# Fitting a minibinder to a tryptophan in a lysine-rich loop

A tryptophan sits in a loop of the target, a recombinase zinc beta ribbon domain-containing protein, with two lysines just before it and another tryptophan just after. Its partner here is a minibinder of 75 residues.

Target sequence: MISRRDAAVALDIPLEMAQRHGIPARLSPAELAGLQENPPQWLVQSRANRTGKRPVWVHLQCVVCGYSEAARPKKWWPEFTYVFCGHHRSNEVPGVLPGEVRSEYEGIGTRFVGVTDVAAG

Starting binder: GGGEPYTDSIIKRDGVNIRIREYPDHVDDPDKVEDETLKFIDETLKNIDKSKYKRYTLPELGVTIEFAPANQKLQ

Predicted starting complex, target first:
Amino acid sequence: MISRRDAAVALDIPLEMAQRHGIPARLSPAELAGLQENPPQWLVQSRANRTGKRPVWVHLQCVVCGYSEAARPKKWWPEFTYVFCGHHRSNEVPGVLPGEVRSEYEGIGTRFVGVTDVAAG
Amino acid sequence: GGGEPYTDSIIKRDGVNIRIREYPDHVDDPDKVEDETLKFIDETLKNIDKSKYKRYTLPELGVTIEFAPANQKLQ
């Protein structure tokens, strides 16, 4: 069985839209496939409205332990070099390469810190 | 004490540290809020004194935005 949230991720729609249009709290893989293969009009319209826009969901994976989640990106997020779970110690995270400067971003998904490593100068 | 629930995003942009604090109970349209918040940030960065701390409260968007110099840790 697939949760409504996992269905929303697979369909690339907000969870609120899945709830509003009656996607059940649990559904079978066949029910999800049916939505993909024969999308109702609200889903067709949603996809048309998203043409040229960024995905609703992104997949984040911790570079240290491999924990992954789907998250709603914020429009102010940069393209991260890595993300990692906030509880990892600094010596567990890949180090900054020579000639690069690291910036850190908190509040990424439910537990991640994101970093950007950018050439100095 | 108990406070209103919020989420923080801490970013570096245009040479300053920025905290974006979102209060979800006040938001009807999160996508519009993010668009307007980013627009406000970018417009503010054009004229802000980057050597000084400044805080803005945007009640219509349900956000608080703090700007701090690059060498100042946000609290």
């Amino acid at each position: 069985m697939i949760s409504r949230r996992d269905a929303a991720v697979a369909l690339d729609i907000p969870l609120e839209m899945a709830q509003r249009h009656g996607i059940p709290a649990r559904l079978s893989p066949a029910e999800l496939a049916g939505l993909q293969e024969n999308p109702p009009q609200w889903l067709v319209q949603s996809r048309a409205n998203r043409t040229g826009k960024r995905p609703v969901w992104v997949h984040l994976q911790c570079v240290v332990c491999g924990y992954s989640e789907a998250a709603r990106p914020k429009k102010w997020w940069p393209e991260f070099t890595y993300v990692f779970c906030g509880h990892h110690r600094s010596n567990e995270v890949p180090g900054v390469l020579p000639g690069e400067v690291r910036s850190e971003y908190e509040g990424i998904g439910t537990r991640f810190v994101g970093v950007t490593d950018v050439a100095a100068g | 004490g108990g406070g209103e629930p919020y989420t923080d995003s801490i970013i570096k942009r245009d040479g300053v540290n920025i905290r974006i604090r979102e209060y979800p109970d006040h938001v009807d349209d999160p996508d519009k809020v993010e668009d307007e918040t980013l627009k406000f940030i970018d417009e503010t960065l054009k004229n802000i004194d980057k050597s000084k701390y400044k805080r803005y409260t945007l009640p219509e968007l349900g956000v608080t935005i703090e700007f701090a110099p690059a060498n100042q840790k946000l609290q």

That tryptophan is the target's Trp76. The binder surrounds it with Ser9 and Ile11 from its first strand, Ile20 and Glu22 from its second, and Glu34 and Thr37 from its first helix. All structures and binding changes here are computed, not measured. Each step makes one swap in the baseline, the best binder so far.

## Step 1: glutamate 22 to threonine

The binder's Glu22 forms a salt bridge with target Lys74 and rests against Trp76. Once threonine is introduced, the predicted interaction weakens, so glutamate stays. The variant cannot be placed reliably, but a short, neutral side chain would presumably forfeit the charge pair.

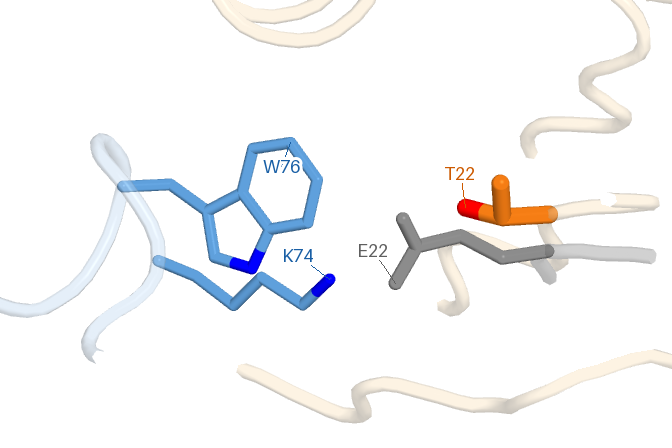
Glutamate 22 to threonine, with the old side chain in gray, the new in orange, and target Lys74 and Trp76 in blue. The close-ups each come from a single predicted structure, whose polar contacts are dashed; the text follows the consensus of the predictions, so the two can differ.

## Step 2: glutamate 34 to phenylalanine

The binder's Glu34 lies against target Lys74, Lys75 and Trp76, pairing with the charge of Lys74 and hydrogen bonding to the Lys75 backbone. Relative to the baseline, phenylalanine greatly weakens the modelled association and is dropped. No dependable arrangement emerges; the likely cost is the polar bonds, which a phenyl ring cannot make.

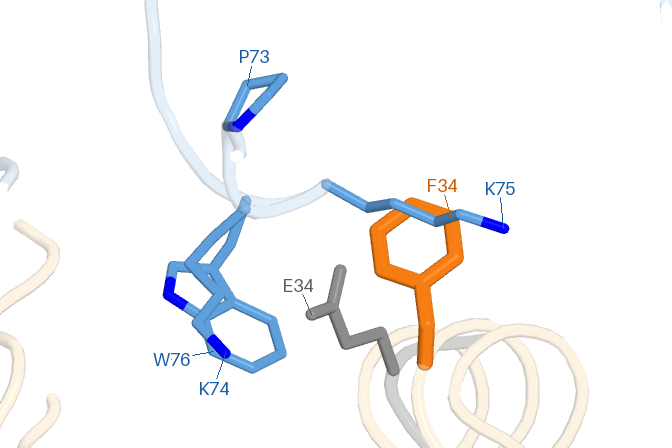
Glutamate 34 to phenylalanine, overlaid on the earlier pose beside target Lys74, Lys75 and Trp76.

## Step 3: aspartate 35 to lysine

On the binder's first helix, Asp35 touches target Lys75 and forms a salt bridge with it. The lysine variant is predicted to perform worse than the baseline and is set aside. Its placement is uncertain, though reversing the charge plausibly turns attraction into repulsion.

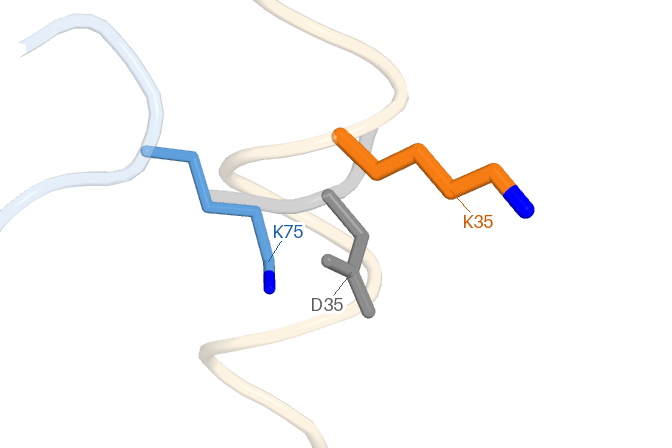
Aspartate 35 to lysine, with target Lys75.

## Step 4: glutamate 34 to leucine

Leucine replaces the binder glutamate that holds target Lys74 and the Lys75 backbone. With this swap, the computed interaction weakens sharply, and Glu34 remains. Again there is no trustworthy model of the complex. Aliphatic and aromatic replacements fare alike, which points to the missing carboxylate.

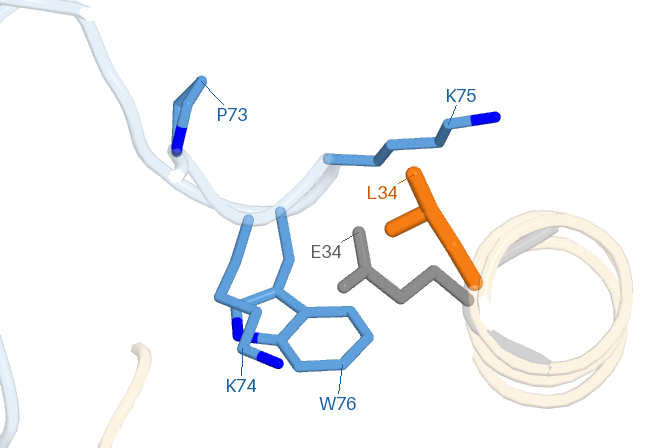
Glutamate 34 to leucine, overlaid on the earlier pose near target Pro73 through Trp76.

## Step 5: serine 9 to glutamate

The binder's Ser9 touches target Trp76 and hydrogen bonds to it. Compared with the baseline, glutamate greatly strengthens the predicted association and is carried forward.

Glu9 hydrogen bonds to both Trp76 and Trp77, so its longer reach probably contributes. Elsewhere, binder Asp31 pairs with target Arg72, and binder Leu38 meets Trp76. The binder also gives up the Glu34 salt bridge to Lys74 and the packing of Glu22 against Trp76 and Asp35 against Lys75.

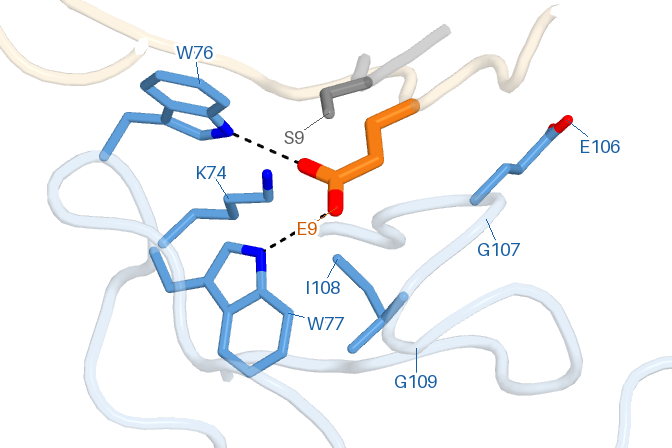
Serine 9 to glutamate, among target Lys74, Trp76, Trp77 and Glu106 through Gly109.

## Step 6: glutamate 9 to threonine

The binder's new Glu9, bonded to both target tryptophans, becomes threonine. This variant is expected to perform far worse than the baseline, so glutamate is kept.

Thr9 only grazes the tryptophans and target residues 106 to 108, apparently too short to bond with them. Binder Glu22 and Glu34 gain contacts with the tryptophan loop, but binder Lys12 leaves target Ser103 and Tyr105, and the Arg72 bridge is lost.

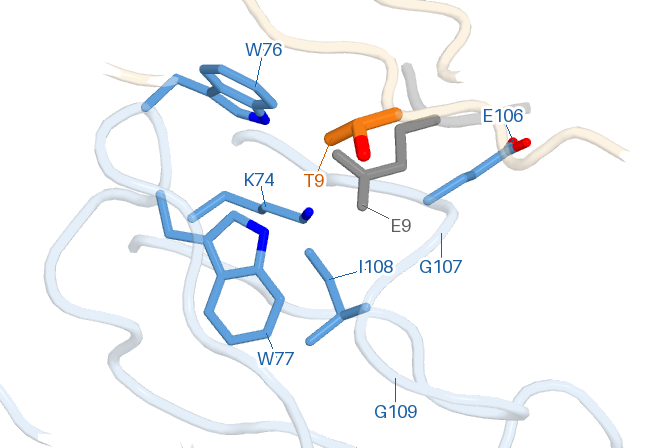
Glutamate 9 to threonine, with target Trp76, Trp77 and Glu106 through Gly109.

## Step 7: glutamate 9 to aspartate

Aspartate keeps the carboxylate that binder Glu9 offers target Trp76 and Trp77, on a chain one carbon shorter. Once it is introduced, the modelled interaction weakens greatly, and the baseline stands. The variant's position is unresolved, but the result suggests that charge without reach is insufficient.

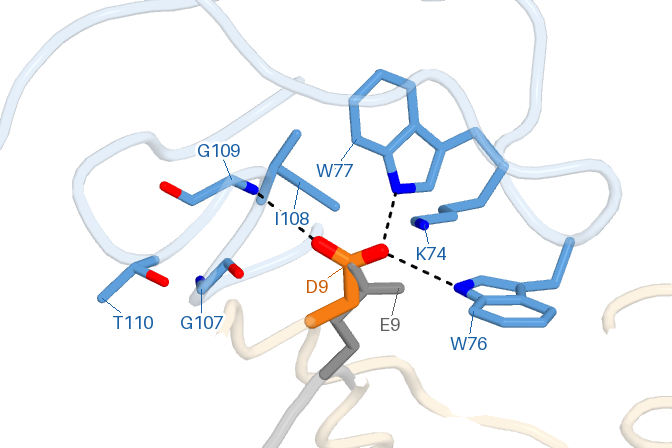
Glutamate 9 to aspartate, near target Lys74, Trp76, Trp77 and Gly107 through Thr110.

## Step 8: aspartate 25 to tyrosine

Asp25 sits in a binder loop and has no lasting contact with the target. Relative to the baseline, tyrosine strengthens the computed association and joins Glu9 in the design.

Tyr25 finds no regular partner either, so its own contacts do not explain the gain. The binder's Glu22, Glu34 and Asp35 recover the contacts lost in step 5, while its Asp31 releases target Arg72. The effect may be indirect.

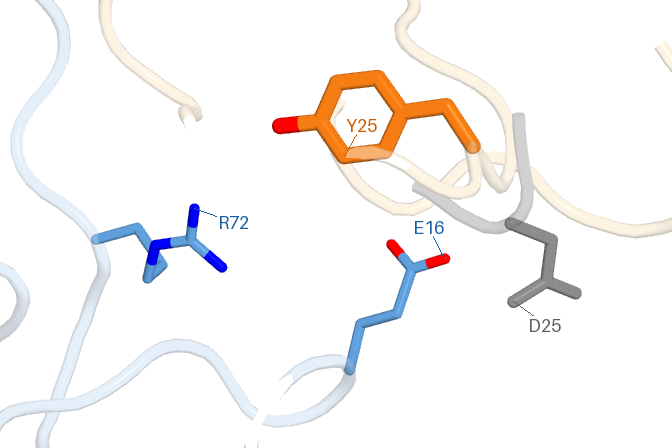
Aspartate 25 to tyrosine, with the old binder overlaid on the new pose and target Glu16 and Arg72 drawn.

## Step 9: arginine 13 to tyrosine

On the binder's first strand, Arg13 only brushes target Trp76. The tyrosine variant is predicted to perform worse than the baseline and is discarded. Tyr13 makes no persistent contact, and losing so faint a touch hardly accounts for the decline.

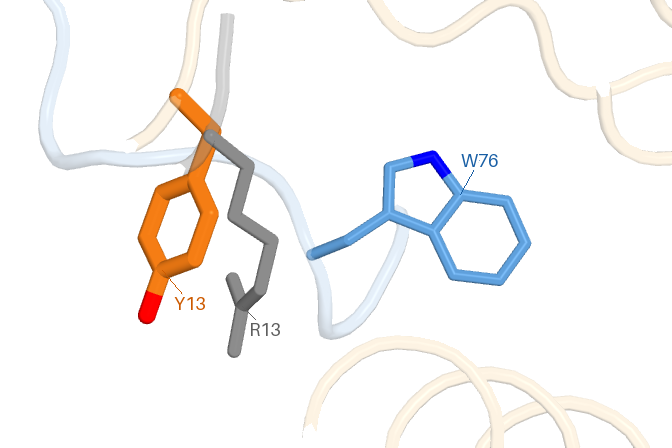
Arginine 13 to tyrosine, with target Trp76.

## Step 10: glutamate 22 to lysine

The binder's Glu22 pairs with target Lys74 and leans on Trp76. With lysine in its place, the predicted interaction weakens, and glutamate is retained.

Lys22 does not engage the target. Binder Glu9 picks up a bridge to Lys74 and packing against Trp76, while binder Glu34 loses its Lys74 bridge and binder Lys12 leaves target Tyr105. As with threonine, removing an acid beside Lys74 is the probable cost.

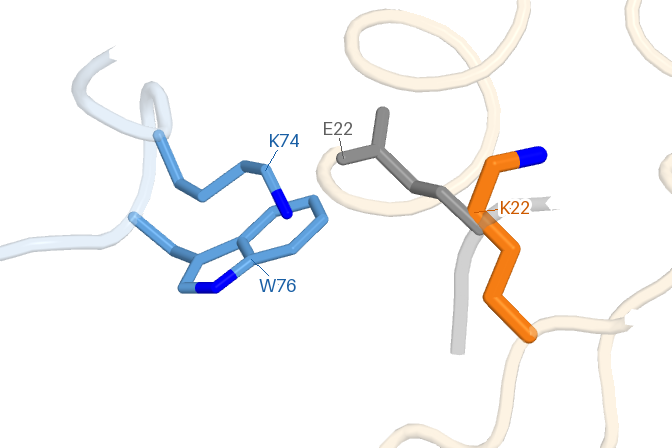
Glutamate 22 to lysine, with target Lys74 and Trp76.

## Step 11: glutamate 9 to glutamine

In this baseline, binder Glu9 bonds to both tryptophans and lies against target Trp77 and Ile108. By comparison, glutamine greatly weakens the modelled association and is not adopted.

Gln9 still bonds to both tryptophans and adds a hydrogen bond to the target's Gly107 backbone, although binder Ile10 and Lys12 lose their packing against target Glu106 and Tyr105. Since the two side chains are similar in length, the negative charge appears to matter, perhaps because the loop is so basic.

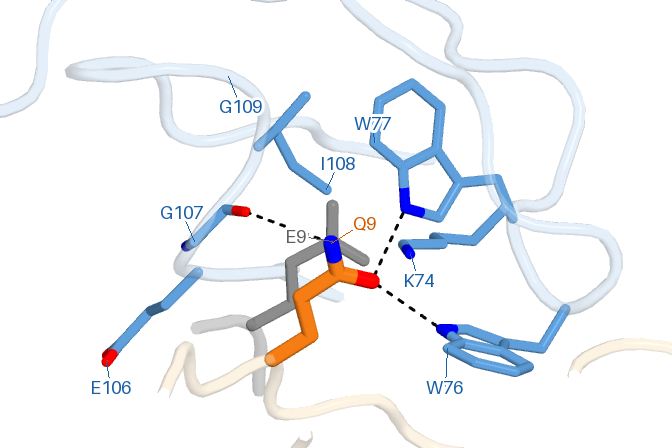
Glutamate 9 to glutamine, among target Lys74, Trp76, Trp77, Gly107 and Ile108.

## Step 12: arginine 13 to valine

Binder Arg13, with its glancing contact to target Trp76, becomes a short, branched valine. The variant is computed to perform far worse than the baseline, so arginine stays. Val13 meets target Tyr105, but the whole binder sits differently. Arginine may support the baseline arrangement in a way its contacts do not reveal.

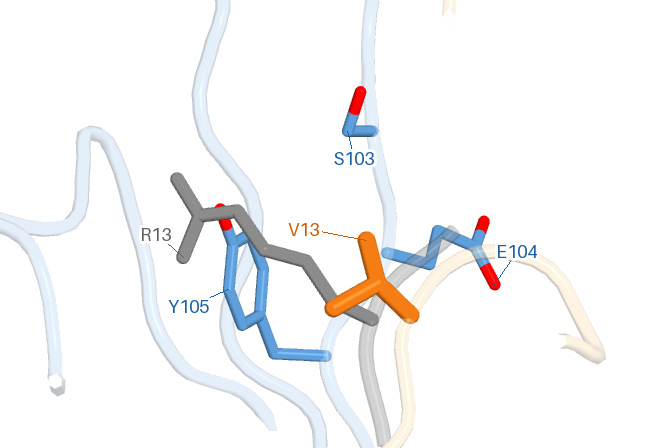
Arginine 13 to valine, with the old binder overlaid on the new pose beside target Ser103, Glu104 and Tyr105.

## Step 13: glutamate 34 to alanine

Alanine trims away the binder carboxylate that engages target Lys74 and the Lys75 backbone. Once it is introduced, the predicted interaction weakens, and the swap is dropped.

Ala34 keeps only a contact with Lys75, so the lost polar bonds are again the likely cause. Phenylalanine and leucine cost more, possibly through their bulk, but those swaps belong to a different baseline.

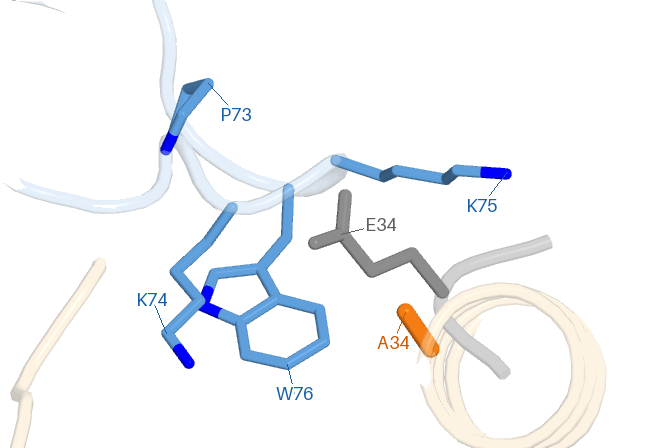
Glutamate 34 to alanine, beside target Pro73 through Trp76.

## Step 14: aspartate 31 to leucine

On the binder's first helix, Asp31 now pairs with target Arg50 and touches Lys75. Relative to the baseline, leucine leaves the computed association about the same, and aspartate stays. Leu31 skims target Arg50 and Arg72, and binder Glu22 slips off Trp76. This salt bridge seems dispensable, as solvent-exposed ones often are.

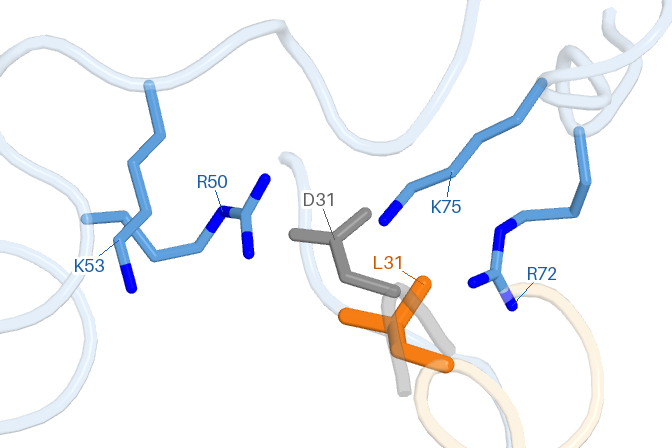
Aspartate 31 to leucine, with target Arg50, Lys53, Arg72 and Lys75.

## Step 15: aspartate 28 to tyrosine

Asp28 lies in a binder loop with no consistent target partner. The tyrosine variant is expected to perform on par with the baseline and is not kept. Tyr28 is equally unengaged, which probably explains the indifference.

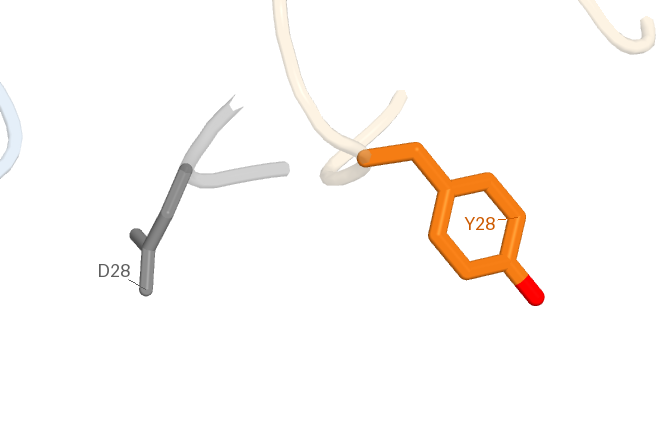
Aspartate 28 to tyrosine, with the old binder overlaid on the new pose and no target residue near enough to draw.

## Step 16: glutamate 9 to threonine, alongside Tyr25

Threonine again replaces binder Glu9, which contacts target Trp76, Trp77 and Ile108, this time with Tyr25 present. The modelled interaction weakens greatly, and Glu9 remains.

Thr9 rests against Trp76 but bonds to neither tryptophan, again suggesting inadequate reach and charge. Binder Glu22 gains packing against target Lys74, while binder Lys12 loses target Tyr105.

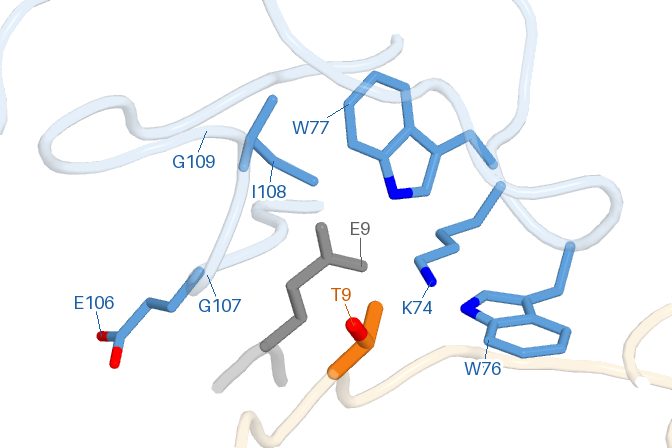
Glutamate 9 to threonine, near target Lys74, Trp76, Trp77 and Ile108.

## Step 17: lysine 12 to proline

Lys12, on the binder's first strand, lies against target Tyr105. Compared with the baseline, proline strengthens the predicted association and is carried forward.

Pro12 contacts target Glu104 as well as Tyr105, while binder Glu22 comes away from Trp76. Proline often disrupts strands, but here its ring may fit the target's strand closely and hold the binder backbone in a suitable shape.

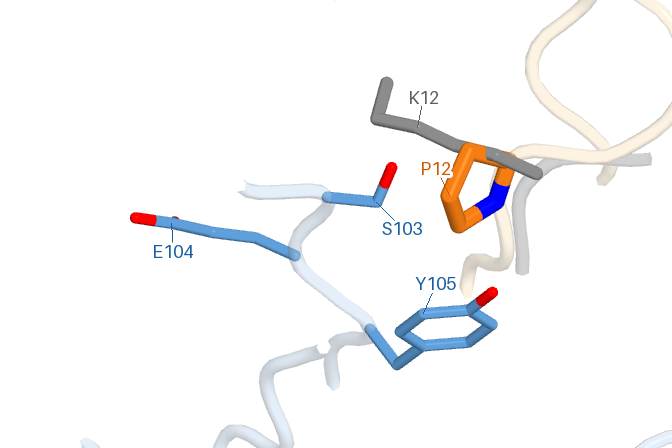
Lysine 12 to proline, beside target Ser103, Glu104 and Tyr105.

## Step 18: valine 27 to glutamate

Val27 occupies a binder loop without sustained target contact. The glutamate variant is predicted to perform on par with the baseline, which is retained. Glu27 finds no partner, and a new contact between binder Asp31 and target Lys75 brings no evident benefit.

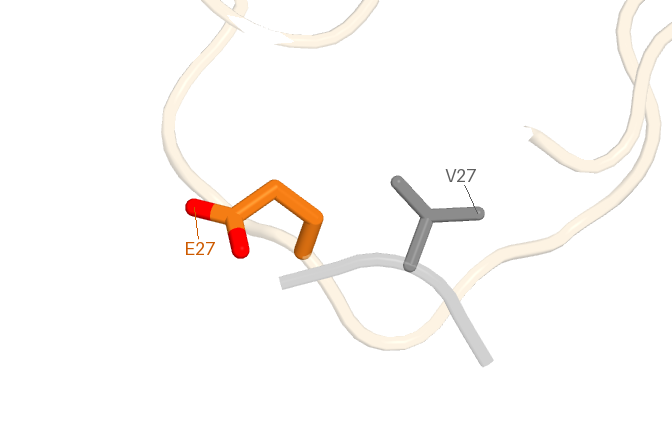
Valine 27 to glutamate, with no target residue close enough to show.

## Step 19: glycine 2 to glutamate

Gly2, in a loop at the binder's amino terminus, has no stable contact with the target. Once glutamate is introduced, the computed interaction persists essentially unaltered, and glycine stays. Glu2 is likewise unattached, probably too distant for its charge to count.

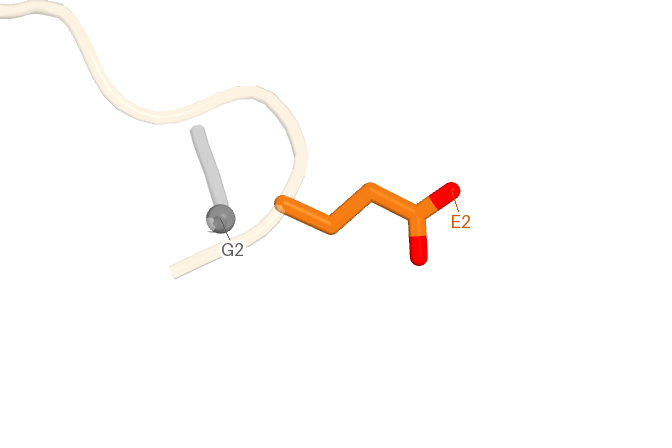
Glycine 2 to glutamate, with no target residue within drawing range.

## The design with Glu9, Pro12 and Tyr25

The best design combines serine 9 to glutamate, aspartate 25 to tyrosine and lysine 12 to proline. It is predicted to bind far better than the starting binder, and its interface is modelled with confidence.

Final binder: GGGEPYTDEIIPRDGVNIRIREYPYHVDDPDKVEDETLKFIDETLKNIDKSKYKRYTLPELGVTIEFAPANQKLQ

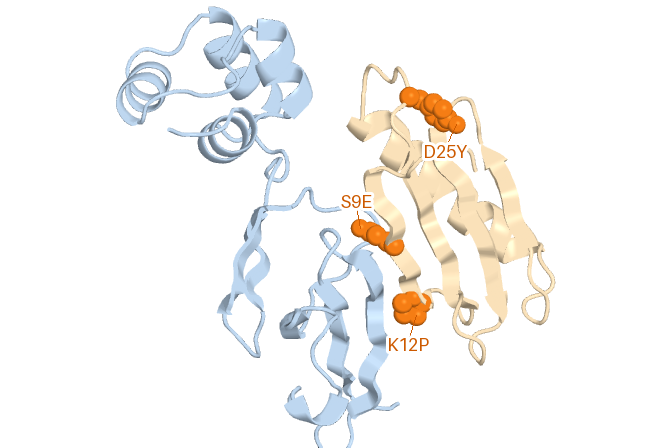
The whole final complex, with the target in pale blue, the binder in pale orange and the side chains that differ from the start as orange spheres.

## What this target wants from a binder

The predictions favor well-placed acids around the target's loop from Lys74 to Trp77. Binder position 9 calls for glutamate, apparently for both length and charge. Glutamate at 34 engages Lys74 and the Lys75 backbone, and in the final model Arg54 too. Glutamate at 22 and aspartate at 35 pair with Lys74 and Lys75 respectively.

The binder's Ile11, Ile20, Thr37 and Leu38 give Trp76 a largely nonpolar seat, and its Ile10 bonds backbone to backbone with target Glu106, though no swap tests these positions. Proline is favored at 12, against the target's strand. Tyrosine at 25 and arginine at 13 are also preferred, for reasons the contacts leave open.

The predictions argue against shortening or neutralizing Glu9, placing nonpolar residues at 34, removing the acid at 22, or facing the target's lysines with more lysine. The swaps tried at binder positions 2, 27, 28 and 31 make little difference to expected binding.